The starting design is an 81-residue minibinder with three helices, two of which lie against TsaE, a tRNA threonylcarbamoyladenosine biosynthesis protein from Chloroflexota. All structures and binding effects described here are computed; nothing has been measured.

Target sequence: MSEISLTYLSRSPAQTEQIGARLGALLQTGDVLCLIGDLGAGKTAFARGVAAGWGSTTPVTSPTFVLIHEHQRVTDTTRLQHLDAYRLERLEDAVMLGLEDIFAGANVVIIEWADRIAPLLPEDRLWIEFAHVPEDDQARQLILSAYGQRSTALLKALKEALHL

Starting binder: MTAMERKLRRIAERYLRRFQRDVEEMGRKHRRGEATTEEVEKFFRQYQAGASIFDKTDLDKGDVRRVLERAQETIDRVRRQ

Predicted complex (target, then binder):
């Protein structure tokens, strides 16, 4: 199914951001991160971490395109596109956003609620499931599953960076 | 058919072909002991999340039905083992 997977127990929102940042530092153009989980499961904290680790210098401002937040960094012209698909009700709406062009362009893409737009996702992606831990309201279980050659290499690099 | 409807049809056809290929591969992996029953079930849940797009296109429903039937046969065999 996925070629490899990693299960990671985060003990706090800060730890969720930290693993996000470790992954962010490893991202390359064309990488797609798919975040799946219930409201409050840590997806946004993880996405903030990823943007920070990737090197985002983008100020927190109100862009005209409310569903996609574009990040820049100083080292190159690659963009990090952060989409929250929670309010997308139909695949037509996702198509109208131009996601296929975004996937094809010089972008790293991170998608919260990615299961809502599954038919639009590229085959090569990193699929990250977030779950609450019943006995600990600060803890989250992350299950990372790599699909495709590049995302498999990415997850292996993350495992090495975490000494797992 | 509108430009949007044609694009949605192409997306659905690509997704259906990917699903069919992955069902066959997952069945082989499970027979070889390279995938657990839990991994097969997770795979099917992920693809089922996108299945509603098939209702929004004019794909040949026989093709969709055949792919879904083969997928169900695979999961049933996996569950028996």
């Amino acid at each position: 199914m996925s070629e490899i997977s990693l299960t990671y127990l985060s003990r706090s929102p800060a730890q969720t951001e930290q693993i996000g940042a470790r992954l962010g530092a490893l991202l390359q153009t064309g990488d797609v991160l798919c975040l799946i989980g219930d409201l409050g499961a840590g997806k946004t904290a993880f996405a903030r971490g990823v943007a920070a680790g990737w090197g985002s210098t983008t100020p927190v401002t109100s862009p005209t395109f409310v569903l996609i937040h574009e990040h820049q960094r100083v080292t190159d012209t690659t963009r990090l596109q952060h989409l929250d698909a929670y309010r997308l009700e139909r695949l037509e709406d996702a198509v109208m956003l131009g996601l296929e062009d975004i996937f094809a362009g010089a972008n790293v893409v991170i998608i919260e609620w990615a299961d809502r737009i599954a038919p639009l996702l590229p085959e090569d992606r990193l699929w990250i499931e977030f779950a609450h831990v019943p006995e600990d309201d600060q803890a989250r279980q992350l299950i990372l599953s790599a699909y495709g050659q590049r995302s498999t290499a990415l997850l292996k690099a993350l495992k090495e960076a975490l000494h797992l | 058919m509108t430009a949007m409807e044609r694009k949605l049809r192409r997306i659905a056809e690509r997704y259906l072909r990917r699903f069919q290929r992955d069902v066959e591969e997952m069945g082989r992996k499970h027979r070889r002991g390279e995938a657990t029953t839990e991994e097969v079930e997770k795979f099917f849940r992920q693809y089922q999340a996108g299945a509603s797009i098939f209702d929004k296109t004019d794909l040949d429903k026989g093709d969709v039905r055949r792919v879904l039937e083969r997928a169900q046969e695979t999961i049933d065999r996996v569950r028996r083992q």

Helix 1 makes most of the contact. Its M4, K7 and L8 settle over the target's L91, E92, V95 and M96, while I11 and Y15 cover the target's A118, P119 and L120. Around this largely hydrophobic patch are acidic target residues: E100 pairs with the binder's K7 and R14, and E123 with R18 and R21. From helix 2, I53 rests on the target's L91 and P119, and K42 pairs with its E129. Each step modifies the running best, which begins as this design.

Q: What does L8A/R21E, in helix 1, do?

A: Predicted binding is greatly reduced, and the variant has no reliable placement on the target. The binder's L8 had covered the target's L91 and E92, a reach that alanine lacks. R21 had formed a salt bridge with the target's E123, which glutamate would tend to repel. Either change could be responsible, and the starting design stays.

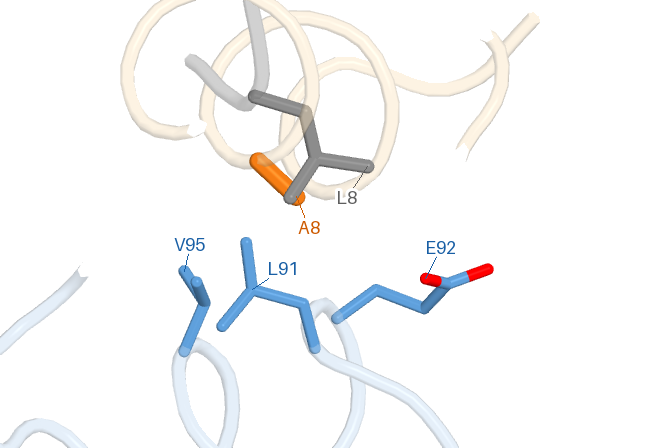
L8A beside the target's L91, E92 and V95, with the old side chain in gray, the new one in orange and target residues in blue. These views use one predicted model apiece and draw its polar contacts as dashes; the text follows the consensus of the predictions, so the two can differ.

Q: How does Q46E/E73R, in helices 2 and 3, fare?

A: It is expected to enhance affinity, and both substitutions enter the running best. The contacts do not explain why. The binder's Q46 had leaned on the target's W127 and hydrogen-bonded to Y147, whereas E46 gives these up and sits near the like charge of the target's E129. Position 73 makes no lasting contact with the target before or after.

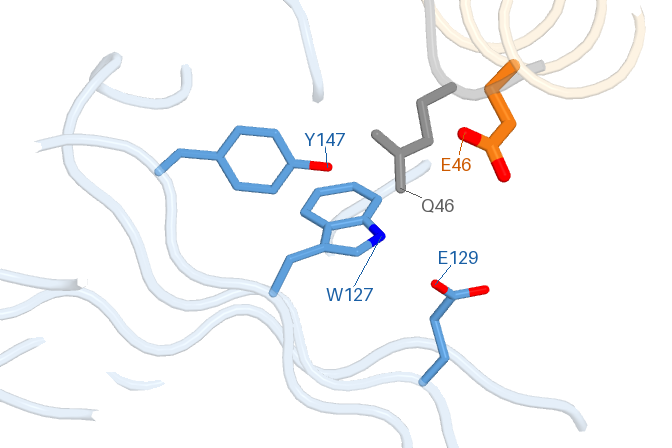
Q46E with the target's W127, E129 and Y147.

Q: What happens when M4R/Y15R adds arginines to helix 1?

A: The result is a large predicted loss, with no dependable bound pose, and the pair is dropped. In the running best, M4 lies across the target's E92, V95 and M96, and Y15 rests on its P119. Arginine might seem to suit an acidic target, but these positions face mostly nonpolar surface, where burying a charge is probably costly.

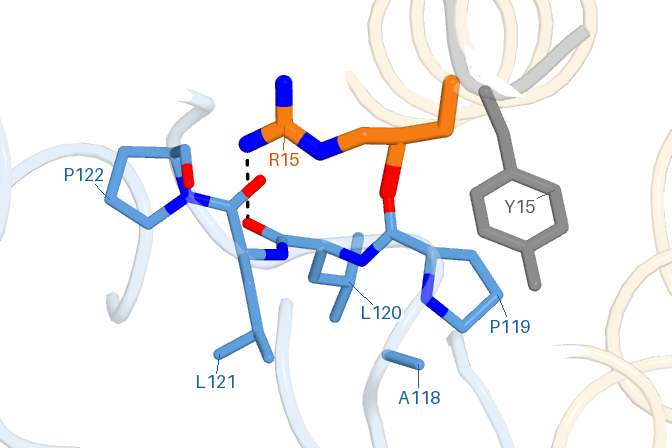
Y15R next to the target's stretch from A118 to P122.

Q: What about F19L/R73E, which alters helix 1 and restores the original residue 73?

A: This is computed to be unfavorable, so F19 and R73 stay. Neither position holds onto the target in either form, yet the interface shifts. The binder's R45 and E46 gain salt bridges to the target's E129 and R125, respectively, and A49 meets its D115. Meanwhile the binder's L8 and F54 leave the target's L91. New charge pairs may not make up for poorer hydrophobic coverage.

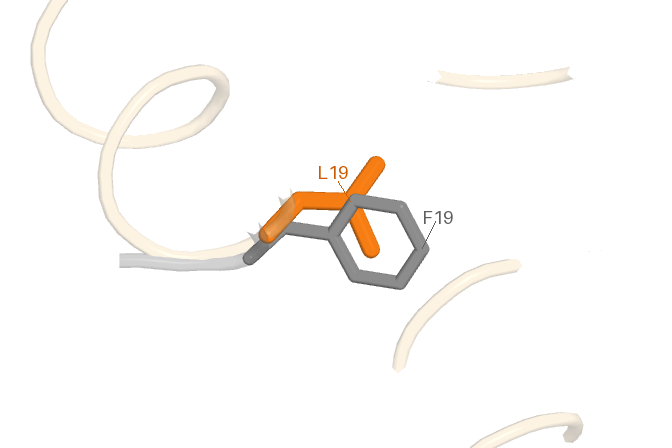
F19L on the binder, with no target residue near enough to draw.

Q: How does the design respond to I11T/R14L in helix 1?

A: Predicted binding falls sharply, no convincing pose emerges, and neither substitution is kept. The binder's I11 had fitted against the target's P119 and L120, and R14 had paired with its E100. Threonine brings a smaller, polar side chain to a greasy spot, while leucine cannot form the salt bridge. Both are plausible causes.

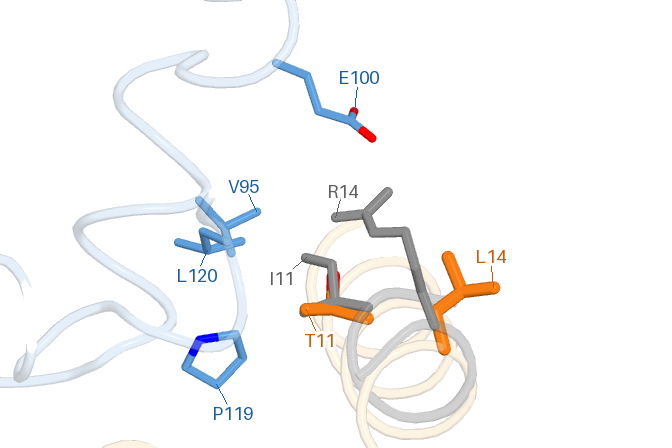
I11T and R14L among the target's V95, E100, P119 and L120.

Q: What comes of R18P/D58Y, in helix 1 and the loop after helix 2?

A: The pair is predicted to be strongly deleterious and is discarded, its position on the target left uncertain. The binder's R18 had hydrogen-bonded to the backbone of the target's L121 and lain along E123. Proline cannot do this, and it also tends to break helices. Tyrosine at 58 removes the charge that paired with the target's R90, so the damage could come from either site.

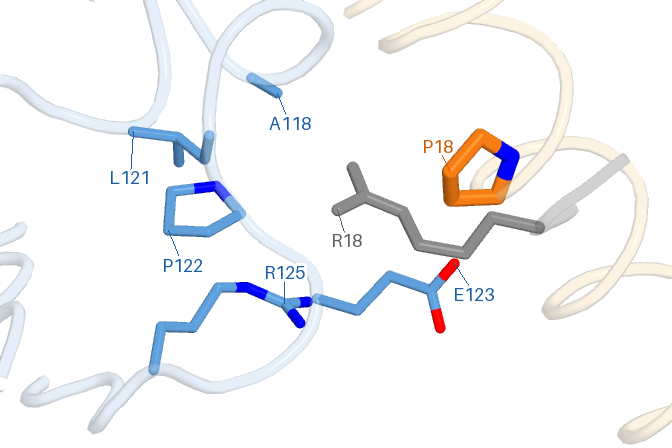
R18P, overlaid on the earlier design's pose, with the target's L121, E123 and R125.

Q: What does D63Y, in helix 3, do on its own?

A: It brings a large predicted gain and joins the running best. Neither aspartate nor tyrosine at this position steadily touches the target, and the new contact appears elsewhere, between the binder's T57 and the target's E92. Tyrosine may help position the nearby loop, although the contacts alone hardly account for so large an effect.

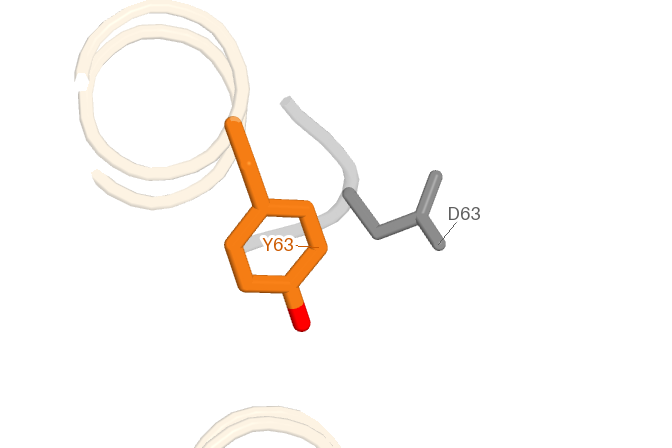
D63Y on the binder, with no target residue within drawing distance.

Q: And F43V/T57R, in helix 2 and the adjoining loop?

A: These substitutions are expected to reduce affinity substantially and are left behind. The binder's T57 had rested on the target's E92, but R57 ends up near the positive R90. Next door, the binder's D58 loses its salt bridge to R90 and its backbone hydrogen bond to E92. Repulsion may dislodge the loop, though shrinking F43, which is off the interface, could also disturb the fold.

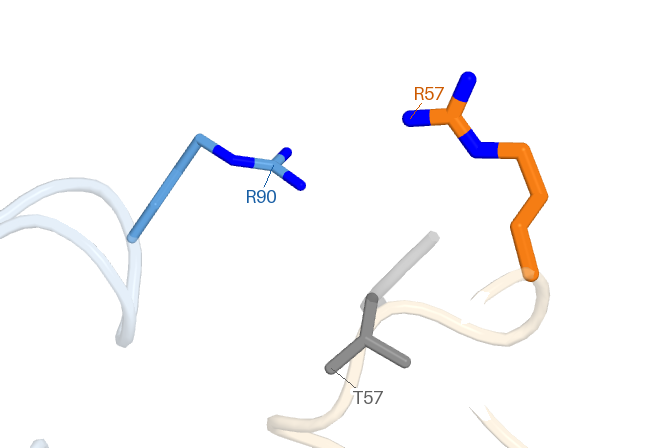
T57R and the target's R90, with the old binder superimposed on the new pose.

Q: What is the effect of K7V/R18L in helix 1?

A: Predicted binding is much reduced, with no well-defined pose, so the running best stands. The binder's K7 had served a double purpose, lying against the target's V95 while pairing with E100. Valine is short and uncharged, and leucine at 18 cannot replace arginine's hydrogen bond to the target's L121 backbone. These edge positions seem to suit long side chains with polar tips.

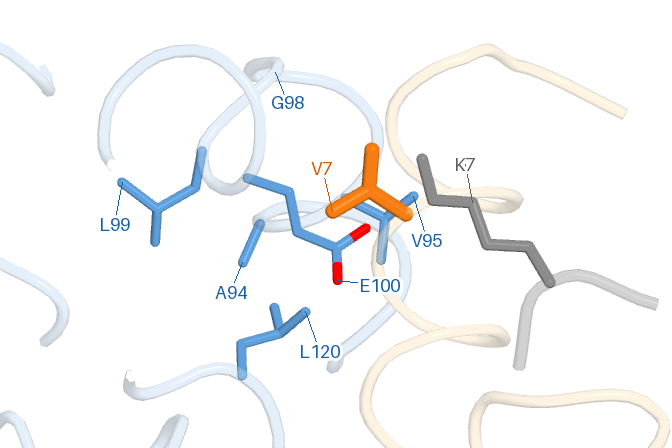
K7V, placed on the earlier design's pose, near the target's V95, E100 and L120.

Q: Where does K29G, late in helix 1, leave the design?

A: It is computed to be highly unfavorable, and K29 stays. The lysine had touched the target's M1, a contact that glycine loses. Glycine also destabilizes helices, so the cost may reflect a looser helix as well as the missing contact.

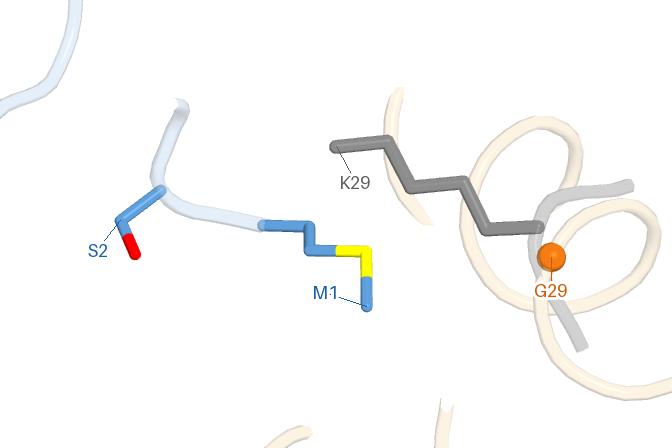
K29G beside the target's M1 and S2.

Q: How does K29R/I53Y, in helices 1 and 2, compare?

A: It gives a large predicted loss and is not kept. The binder's R29 only grazes the target's M1 and S2. I53 had nestled among the target's L91, R116 and P119, and tyrosine keeps L91 and P119 but loses R116. The binder's T57 and D58 also give up interactions with the target's E92 and R90. A bulky ring at 53 may push this end of the binder out of place.

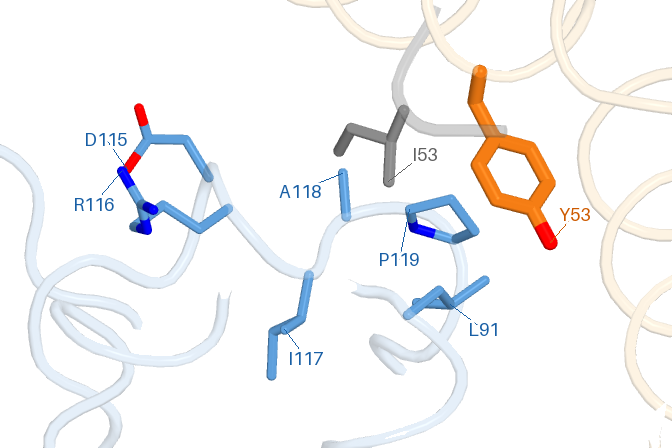
I53Y with target residues including L91, R116 and P119.

Q: What if I11Y/F54Y puts tyrosines in helices 1 and 2?

A: Predicted affinity drops steeply, and the pair is set aside. The binder's Y11 retains the target's L120 but trades P119 for V95. Y54 loses the hold that phenylalanine had on the target's L91 and P119, and the binder's R14 parts from E100. The patch may have little room for extra bulk at 11 or a hydroxyl at 54.

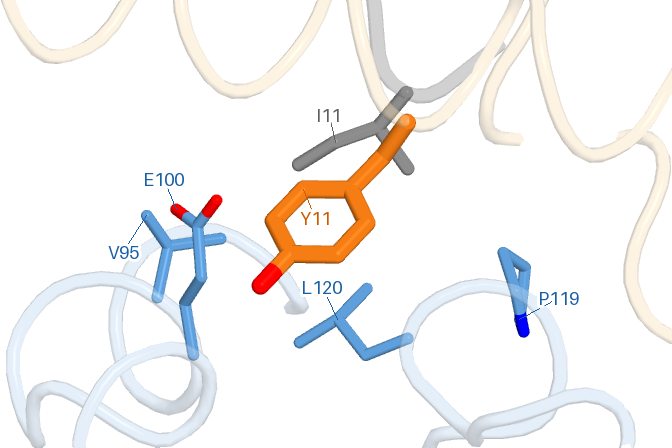
I11Y among the target's V95, E100, P119 and L120.

Q: What follows from L8F/R18H in helix 1?

A: The pair is predicted to be very deleterious, yields no trustworthy pose and is dropped. Phenylalanine may crowd the spot where the binder's L8 meets the target's L91 and E92. Histidine, shorter than arginine and mostly neutral, probably cannot reproduce R18's reach to the target's L121 and E123.

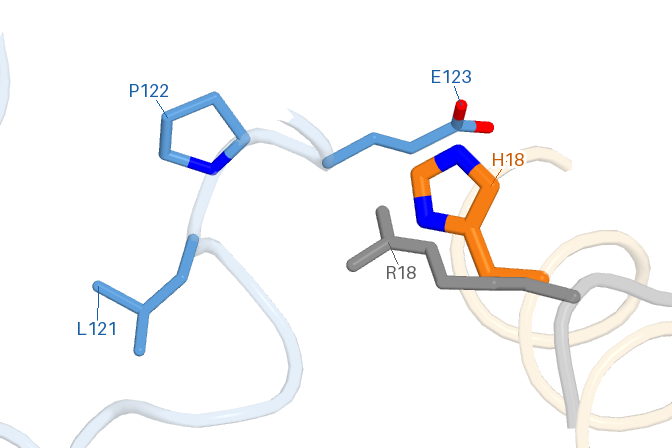
R18H next to the target's L121, P122 and E123.

Q: How does V23A/I53L, in helices 1 and 2, turn out?

A: Predicted binding is improved, and both substitutions are carried forward. The binder's L53 meets the target's L91, R116 and P119, just as isoleucine did, while L91 gains contact with the binder's T57 and loses it with L8. Leucine's shape or its greater liking for helices may help. Alanine also favors helices, so A23 could contribute despite lying off the interface.

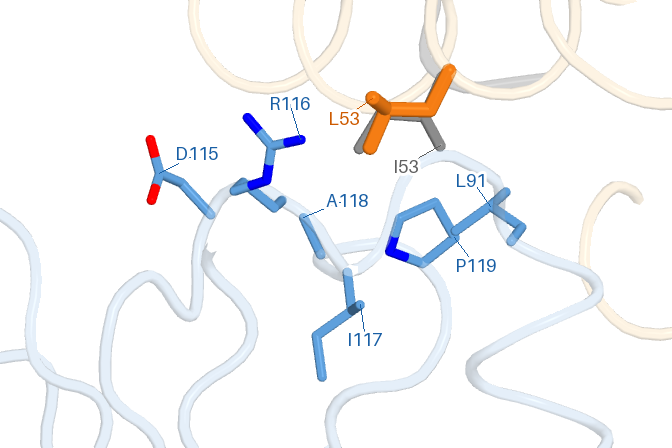
I53L with target residues including L91, R116 and P119.

Q: What does L8Y/D58K, in helix 1 and the loop, change?

A: It is expected to reduce affinity, so L8 and D58 remain. The binder's Y8 keeps the target's E92 and adds V95, but M4 loses E92, V95 and M96, as though displaced by the ring. K58 preserves the backbone hydrogen bond to the target's E92 while forfeiting the salt bridge to R90. Removing D58's like charge beside E92 apparently does not offset these losses.

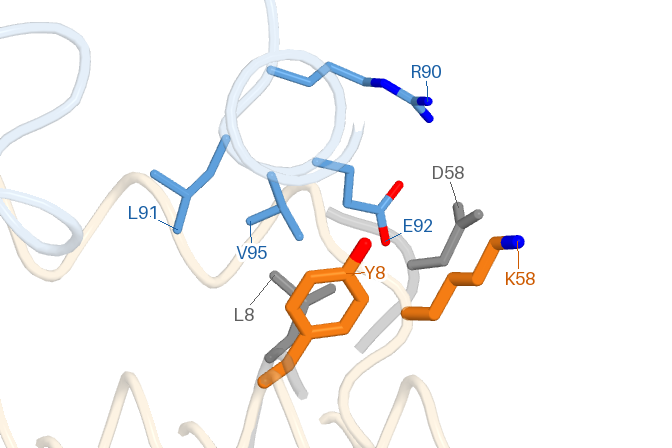
L8Y and D58K with the target's R90, L91, E92 and V95.

Q: What happens with R10E/K29R in helix 1?

A: Predicted binding is essentially unchanged, and the running best is retained. The binder's R10 had paired with the target's E100, whereas E10 makes no sustained contact, and K7 slips off the target's V95. R29 keeps the target's M1 and adds a hydrogen bond to the S2 backbone. The effects may be small or may cancel. This hints that I53Y was the costlier part of K29R/I53Y, without proving it.

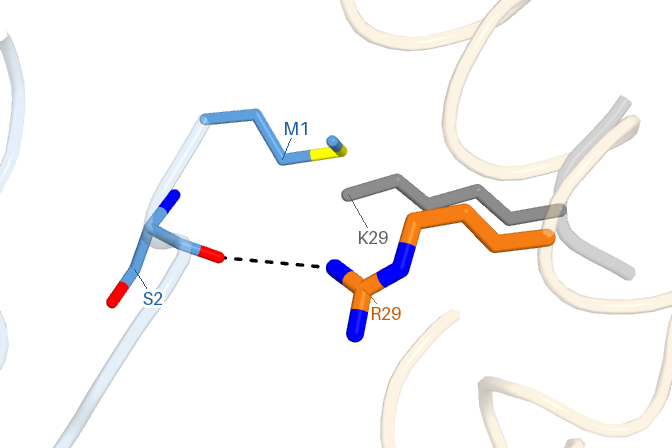
K29R beside the target's M1 and S2.

The best design overall carries V23A/Q46E/I53L/D63Y/E73R. Its predicted binding is greatly improved over the start, and its interface is modelled with confidence.

Final binder: MTAMERKLRRIAERYLRRFQRDAEEMGRKHRRGEATTEEVEKFFREYQAGASLFDKTDLDKGYVRRVLERAQRTIDRVRRQ

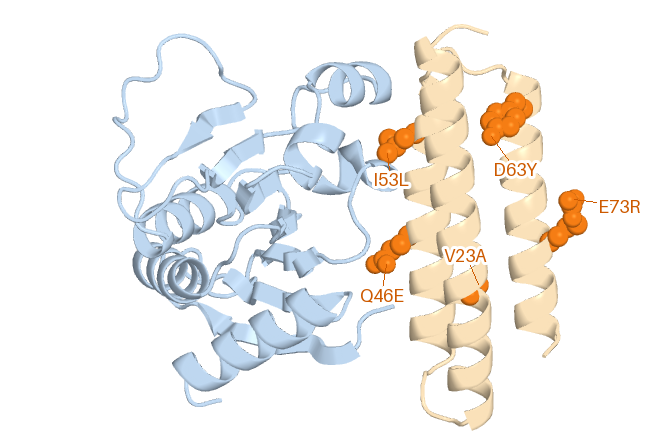
The whole final complex, with the target in pale blue, the binder in pale orange and side chains that differ from the start as orange spheres.

The predictions favor a binder that covers the target's L91, V95, M96, P119 and L120 with closely fitting hydrophobic side chains. Here that means methionine at 4, aliphatic residues at 8, 11 and 53, and the rings of Y15 and F54. Around them, long, positive side chains suit the acidic rim, with the binder's K7 and R14 toward the target's V95 and E100, and R18 and R21 toward E123. R18 also reaches the target's L121 backbone, and every variant replacing it has a large predicted loss, though always alongside another substitution. The binder's R10 appears more negotiable.

In the binder's loop, the predictions favor a small T57 against the target's L91 and E92, and an acidic D58 facing R90. Binder position 29 appears to accept lysine or arginine near the target's M1, but not glycine. Away from the interface, Y63 is worth keeping for its large predicted benefit.

The warnings rest mostly on paired substitutions, so they are tentative for any single position. The predictions disfavor charged or polar residues over the hydrophobic patch, alanine at 8, aromatic rings at 8, 11 or 53, tyrosine at 54, positive charges at 57 or 58, and helix-breaking residues in helix 1.